Side-chain swaps in an antibody Fv modelled against an Acinetobacter Sel1 repeat protein

The starting design was an antibody Fv that lay across helices and connecting loops of a Sel1 repeat family protein from Acinetobacter, with its heavy chain making most of the contacts. All structures described here, and every gain, loss or lack of change in binding, came from computation rather than measurement.

Target sequence: MAFAINDLDTGLKAYYQKNYKVAFDSFEKSAKAGYSFSQNEYGLLFAEGLGVEQDYYKAYAWISVAAETENDQAIKNLKNFTQIFNIQEMKKAKELANQYKTLYLK

Starting design: VH: QVQLLESGAELARPGASVKLSCKASGYTSKGNDMQWVRQRPGQGLEWIGAIFPEMGKIRYSQKFKGKATLTADTSSSTASMQLSSLASEDSAVYYCARILLRHAYWGQGTSVTVSS VL: DIQMTQSPSSLSASLGGKVTITCKANQDISDNLAWYQHKPGKGPRLLIYYADTLESGISSRFSGSGSGRDYSFSISNLEPEDAATYYCLQNFKFPYTFGGGTKLEIK

In silico complex, binder last:
Amino acid sequence: MAFAINDLDTGLKAYYQKNYKVAFDSFEKSAKAGYSFSQNEYGLLFAEGLGVEQDYYKAYAWISVAAETENDQAIKNLKNFTQIFNIQEMKKAKELANQYKTLYLK
Amino acid sequence: QVQLLESGAELARPGASVKLSCKASGYTSKGNDMQWVRQRPGQGLEWIGAIFPEMGKIRYSQKFKGKATLTADTSSSTASMQLSSLASEDSAVYYCARILLRHAYWGQGTSVTVSS
Amino acid sequence: DIQMTQSPSSLSASLGGKVTITCKANQDISDNLAWYQHKPGKGPRLLIYYADTLESGISSRFSGSGSGRDYSFSISNLEPEDAATYYCLQNFKFPYTFGGGTKLEIK
């Protein structure tokens, strides 16, 4: 827990400095520790392709974990993914989101 | 540093086609989505369409269906737009852009002039 | 398609002053509204995203507000470099749509 908060702070600093690879690595650690802010930020890096290969499925899944704990920005961000996915892609994205919720919700 | 570099100015005759290109650099990902916007002389900005190579998707504004064709070459991080059946109303500056939720990156603009 | 009505289409203001520009969407866009500055010969420059969030490196003289369908953008302490055309953009649904633009002149 204490080490995960340092990763969140490191991720934020790196993000504002546009060091996206460092931000990605740091947000990954804090997202997996259950910090909804980091889960939303980590998911957005996948959607943007910043510091990581772009992956809309992982973006949706991580942002869904953050939205489950009522992160307001994550809830708004999820609305943006409906226009990208068709029915089959949305099903795949929701299945991945359910896997991530099992692993990373507190 | 993320940069979008557009191809050079085009002068074309009515009825011709031109192909504009946009090379992205400074991204980790090669298959990033790309959007296109135009500005006709004395007018505002108009969104043309977007290509999403990773998802295999293309979206067009209705106005530009049949006029614009978007493609991407992920190996060279280059997106392209072909404009067909050119008319004087297609004379404009054309921008490539990545319009994200929290960021935007724009090319410098490519001038297309269709002489009658 | 989401229609964005931007006003005014032009305005003139004095150095050190303040201006406000508005955009109205024809449906709720859930704060998916950006403000751009555009100068001749350059690509547009993002100033504000999520309706009210300042992009990194942009002066705090620029601000945005609003929600739902009604959005506002302001520039305080006007400087000569602020002369430009300003656009709102909704990035909620494809096709993305711009407001008609506001040309700002500094006297």

Binder residues carry the prefix H: (heavy) or L: (light), numbered sequentially along each chain; unprefixed residues belong to the target. CDR-H1 ran along the target loop from L50 to Q54. In CDR-H2, H:M55 nestled among Y56, Y57, I84 and F85, and H:K57 paired with E89. CDR-H3 faced Y15, L44 and the acidic E41 and E48, while the light chain met the helix spanning Q73 to Q83. A script chose the swaps, and each step was compared with the best design so far.

The first step, H:E54Q in CDR-H2, was predicted to boost binding and was carried forward. The glutamate had only grazed target Q54, whereas the glutamine rested against it, and neighbouring H:T28 gained a backbone hydrogen bond with G49. A neutral amide may have settled more readily against this polar loop.

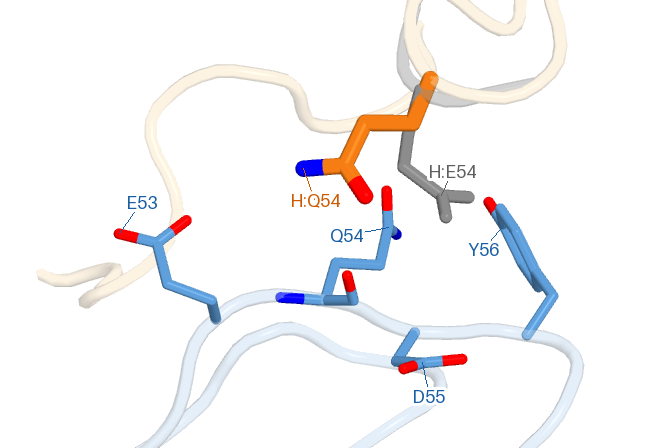
H:E54Q beside target E53, Q54, D55 and Y56, with the old side chain gray, the new one orange and the target's residues blue. The close-ups each come from a single predicted structure, whose polar contacts are dashed; only those that persist from model to model count as bonds in the text.

H:L100G, in CDR-H3, left predicted binding about the same and was not kept. The leucine had leaned on I84, and glycine made no lasting contact. New contacts from H:N32 to the E48 backbone and from H:D33 to Y56 may have compensated.

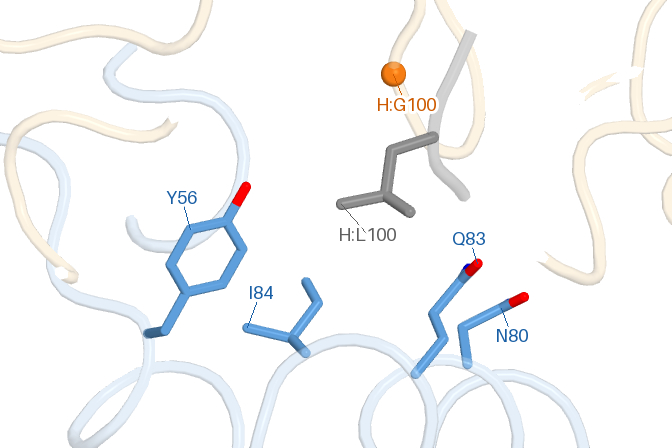
H:L100G with target Y56, N80, Q83 and I84.

With H:Q54D, little change in binding was predicted, and glutamine stayed. The shorter aspartate only brushed target Q54 and Y56, and the bond between H:T28 and G49 disappeared. Since an acid was tolerated here, removal of charge alone seemed not to explain the earlier gain.

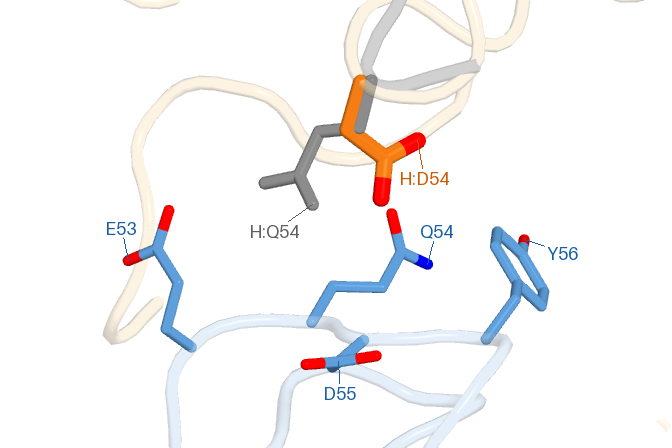
H:Q54D with target E53, Q54, D55 and Y56.

The CDR-L2 swap L:Y50L was also predicted to be neutral and was set aside. Tyrosine had touched and hydrogen-bonded to N77; leucine, lacking a polar group, merely skimmed Q73. The bond to N77 therefore appeared dispensable.

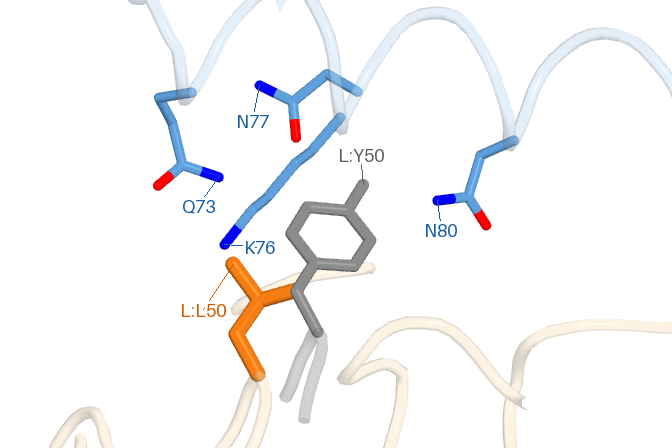
L:Y50L with target Q73, K76, N77 and N80.

Pairing H:G31A in CDR-H1 with L:Y50M made no appreciable difference to predicted binding, and neither was retained. Alanine, like glycine, stayed at the fringe of target Q54. Methionine gave up the contacts with N77 and lay against K76, whose long aliphatic stem can accommodate a nonpolar neighbour.

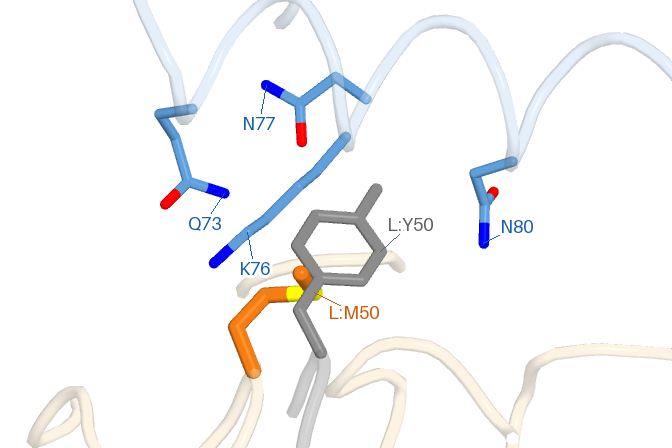
L:Y50M with target Q73, K76, N77 and N80.

Predicted binding held steady after L:N91S in CDR-L3, so the swap was dropped. Asparagine had scarcely reached N80 and Q83. Serine hydrogen-bonded to Q83 through its backbone, an added contact that brought no evident benefit.

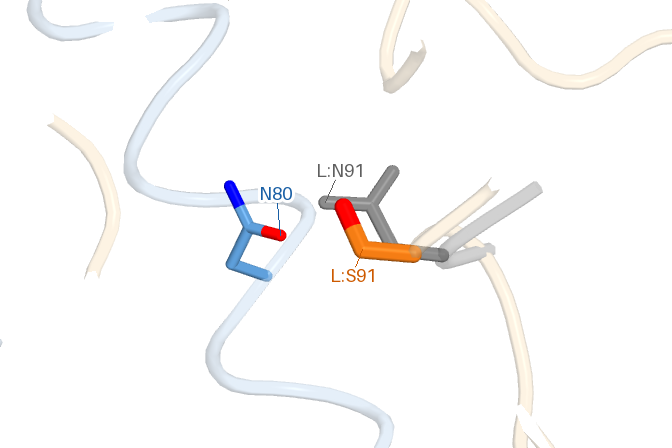
L:N91S near target N80.

H:N32L in CDR-H1 and L:N91T were together predicted to leave binding much as it was, and were not adopted. Leucine lost the asparagine's faint contacts with E48, G49 and Q54, while threonine made the same backbone bond to Q83 as serine had. Neither original side chain seemed essential.

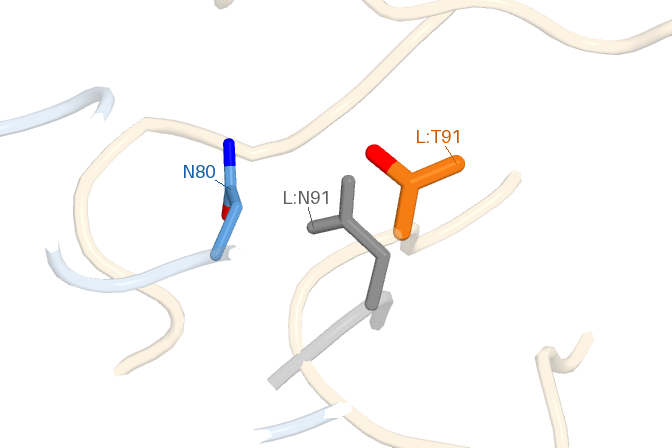
L:N91T near target N80.

In CDR-H3, H:H103Y was predicted to boost binding, and it joined H:E54Q in the best design so far. Histidine had hydrogen-bonded to Y15 and E48; tyrosine kept only close contact with E48, which H:Y105 now also touched. Broader aromatic cover may have helped, but H:R102 also lost polar bonds to Y15 and E48, so the contacts did not clearly explain the gain.

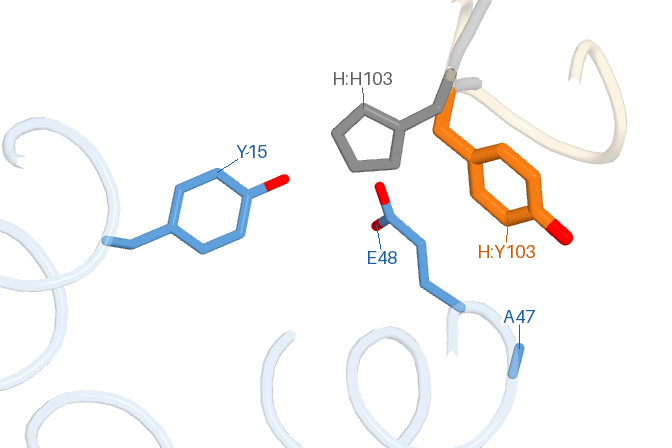
H:H103Y with target Y15, A47 and E48.

The combination of H:R98M in CDR-H3 and L:D31M in CDR-L1 was predicted to diminish binding and was rejected. Arginine had donated a hydrogen bond to the E48 backbone, and aspartate had been loosely near K76; neither methionine held any contact. Losing a positive donor beside an acidic residue was a plausible cause, although the swaps were not separated.

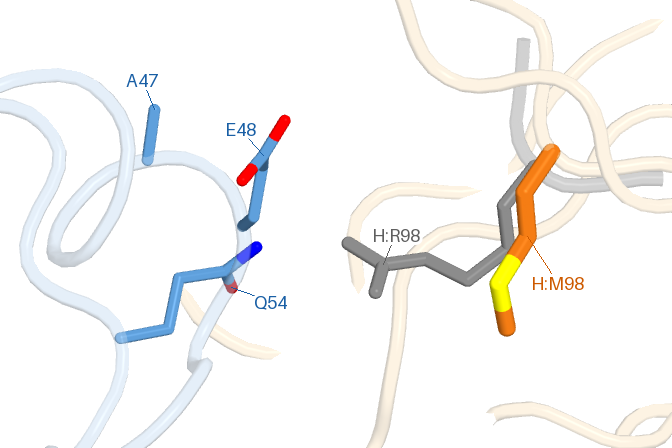
H:R98M with target A47, E48 and Q54.

H:K57R in CDR-H2, made with L:K93P in CDR-L3, was predicted to boost binding, and both were carried forward. Arginine preserved the lysine's hydrogen bond to the I84 backbone and salt bridge with E89. Proline remained marginal to Q83, but adjacent L:F92 gained contact with N80 and Q83. Arginine's broader charged group or a stiffer light-chain loop could have been responsible.

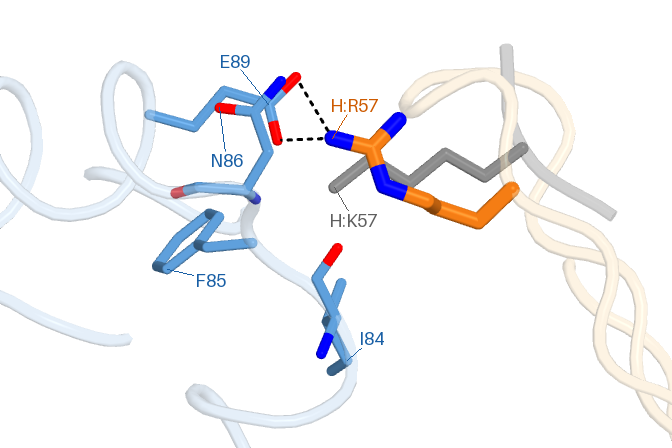
H:K57R with target I84, F85, N86 and E89.

The reversion H:Y103H had little predicted effect on binding, and tyrosine remained. By now the tyrosine was hydrogen-bonding to the L44 backbone and touching L44, E48 and L50. Histidine kept the contacts with E48 and L50, and H:R102 regained its salt bridge with E48. Tyrosine's advantage thus seemed to depend on the surrounding design.

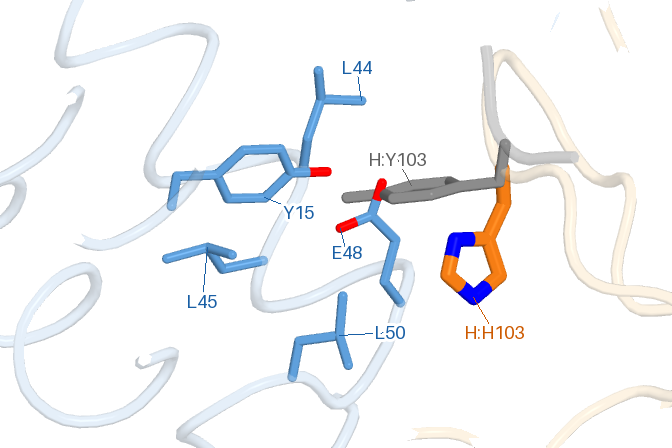
H:Y103H with target Y15, L44, L45, E48 and L50.

H:T28R in CDR-H1 together with L:Y96V in CDR-L3 was predicted to diminish binding sharply, and both were discarded. Threonine had hydrogen-bonded to the backbone of G51 and V52; arginine lost those bonds, though the backbone link to G49 survived. Valine lost the tyrosine's slight contact with N80 and Q83. A short hydroxyl side chain probably fitted the target loop better, but removing the light-chain ring may also have cost structural support.

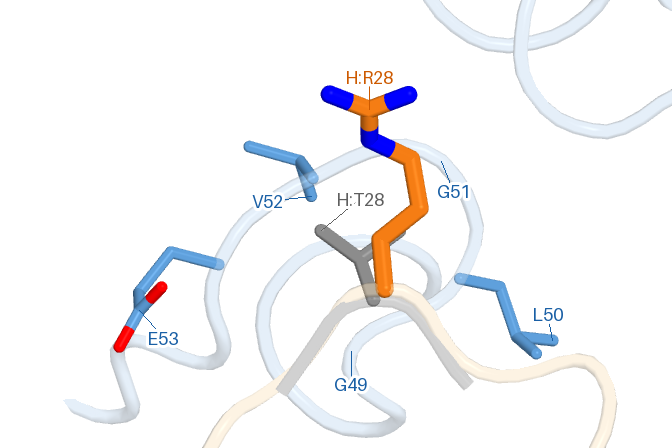
H:T28R with target G49, L50, G51, V52 and E53.

For L:S56K in CDR-L2, the prediction was essentially unchanged binding, and serine was retained. Both side chains lay against Y16, suggesting that this site accepted extra length and charge without rewarding them.

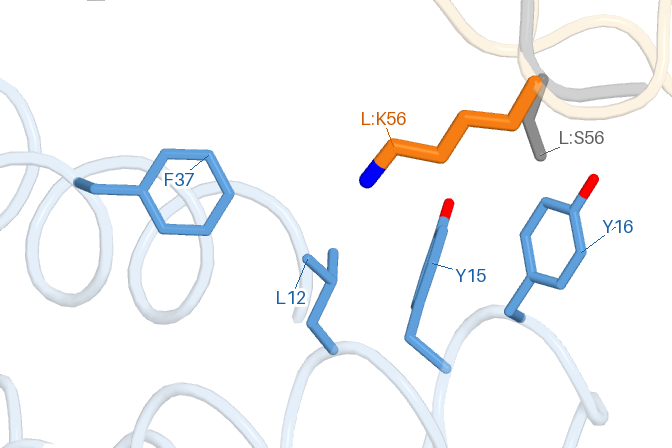
L:S56K with target L12, Y15, Y16 and F37.

On its own, H:R57F was predicted to diminish binding greatly and was not taken further. Phenylalanine touched E89 but could supply neither the salt bridge nor the hydrogen bond to the I84 backbone. The pose shifted, and H:Y27 and H:T28 lost bonds to E48 and G49. A positive donor here appeared to anchor the wider interface.

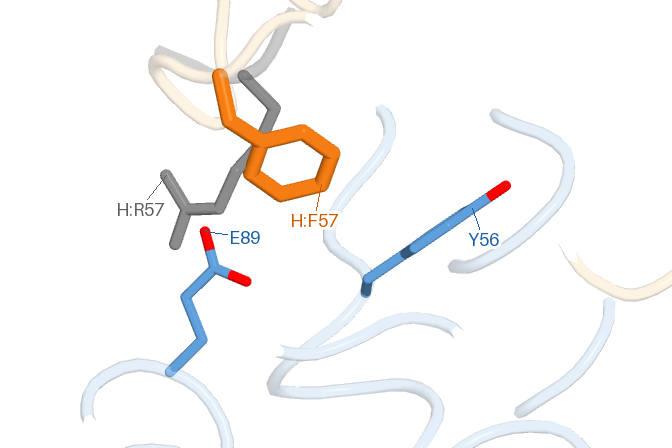
H:R57F with target Y56 and E89, the old binder laid onto the new pose.

Shortening the amide with H:Q54N neither boosted nor diminished predicted binding, so glutamine stayed. Asparagine made less close contact with target Q54 but preserved the hydrogen bond that glutamine had by then formed with it, so either length apparently sufficed.

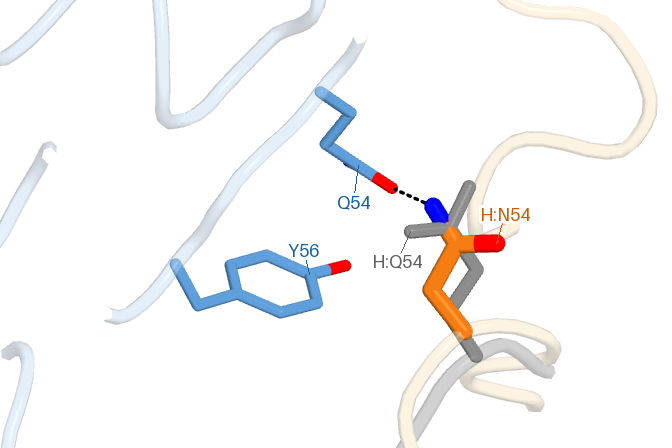
H:Q54N with target Q54 and Y56.

Two CDR-L2 swaps, L:Y50R and L:T53I, were jointly predicted to diminish binding and were abandoned. Arginine still touched K76 and hydrogen-bonded to N77, but both it and H:L101 lacked the earlier close fit against N77. Isoleucine, like threonine, hardly reached Q73. Because uncharged replacements of L:Y50 had been tolerated, repulsion from K76 was a possible cause, though the isoleucine could not be excluded.

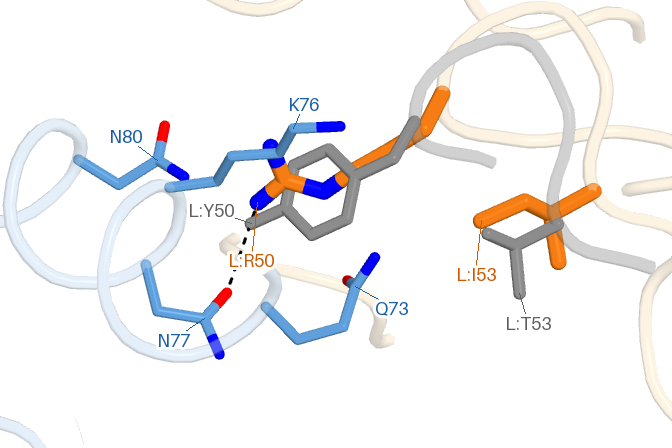
L:Y50R and L:T53I with target Q73, K76, N77 and N80.

L:D31E was predicted to have no notable effect on binding and was not kept. The aspartate's salt bridge with K76 vanished, and the longer glutamate found no stable partner, suggesting that this pairing contributed little.

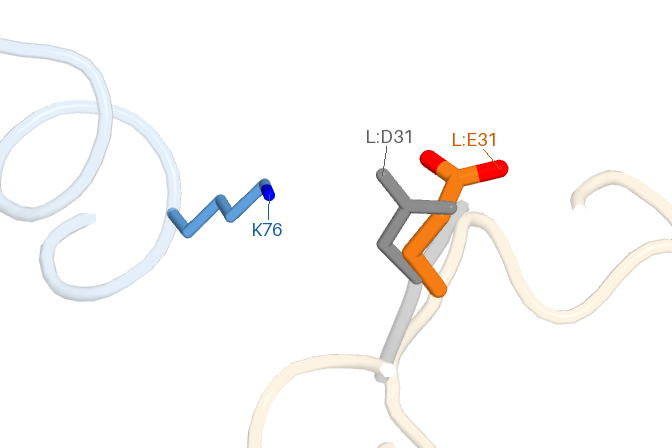
L:D31E near target K76.

The best design overall carried H:E54Q, H:K57R, H:H103Y and L:K93P. It was predicted to bind far better than the start, with a confidently modelled interface.

Final design: VH: QVQLLESGAELARPGASVKLSCKASGYTSKGNDMQWVRQRPGQGLEWIGAIFPQMGRIRYSQKFKGKATLTADTSSSTASMQLSSLASEDSAVYYCARILLRYAYWGQGTSVTVSS VL: DIQMTQSPSSLSASLGGKVTITCKANQDISDNLAWYQHKPGKGPRLLIYYADTLESGISSRFSGSGSGRDYSFSISNLEPEDAATYYCLQNFPFPYTFGGGTKLEIK

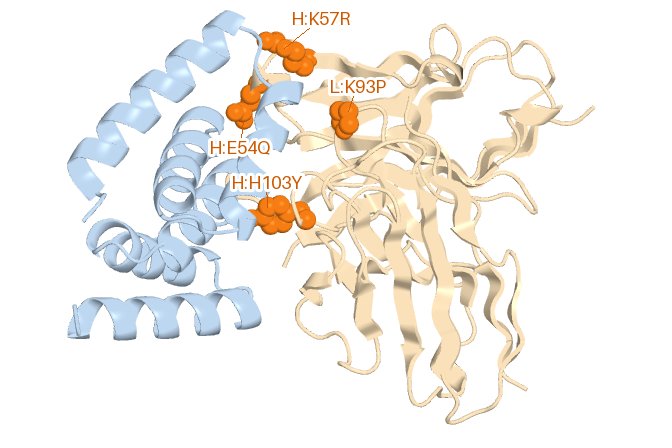
The final complex, with the target pale blue, the binder pale orange and side chains that differ from the start as orange spheres.

Against this target, the predictions favored a positive hydrogen-bond donor at H:57, reaching E89 and the I84 backbone. With less certainty, since their replacements came in pairs, they favored a small hydroxyl residue at H:28 against the G49 to V52 loop and arginine at H:98 beside E48. Glutamine or asparagine suited H:54, where aspartate was also tolerated, and tyrosine suited H:103, although histidine later matched it. Proline at L:93 accompanied a gain but was never isolated. H:M55 in its hydrophobic patch, H:D33 at Q54 and Y56, H:R102 at E41, and L:F92 and L:F94 along the K79 to Q83 stretch also carried the modelled interface, but were never varied.

The predictions argued most directly against a nonpolar ring at H:57, and more tentatively against the pairs that put arginine at H:28 with valine at L:96, methionine at both H:98 and L:31, or arginine at L:50 with isoleucine at L:53. Single swaps at H:100, L:31, L:50, L:56 and L:91 changed little, so the computed preference was to preserve the heavy chain's polar anchors, with more latitude along the light-chain edge.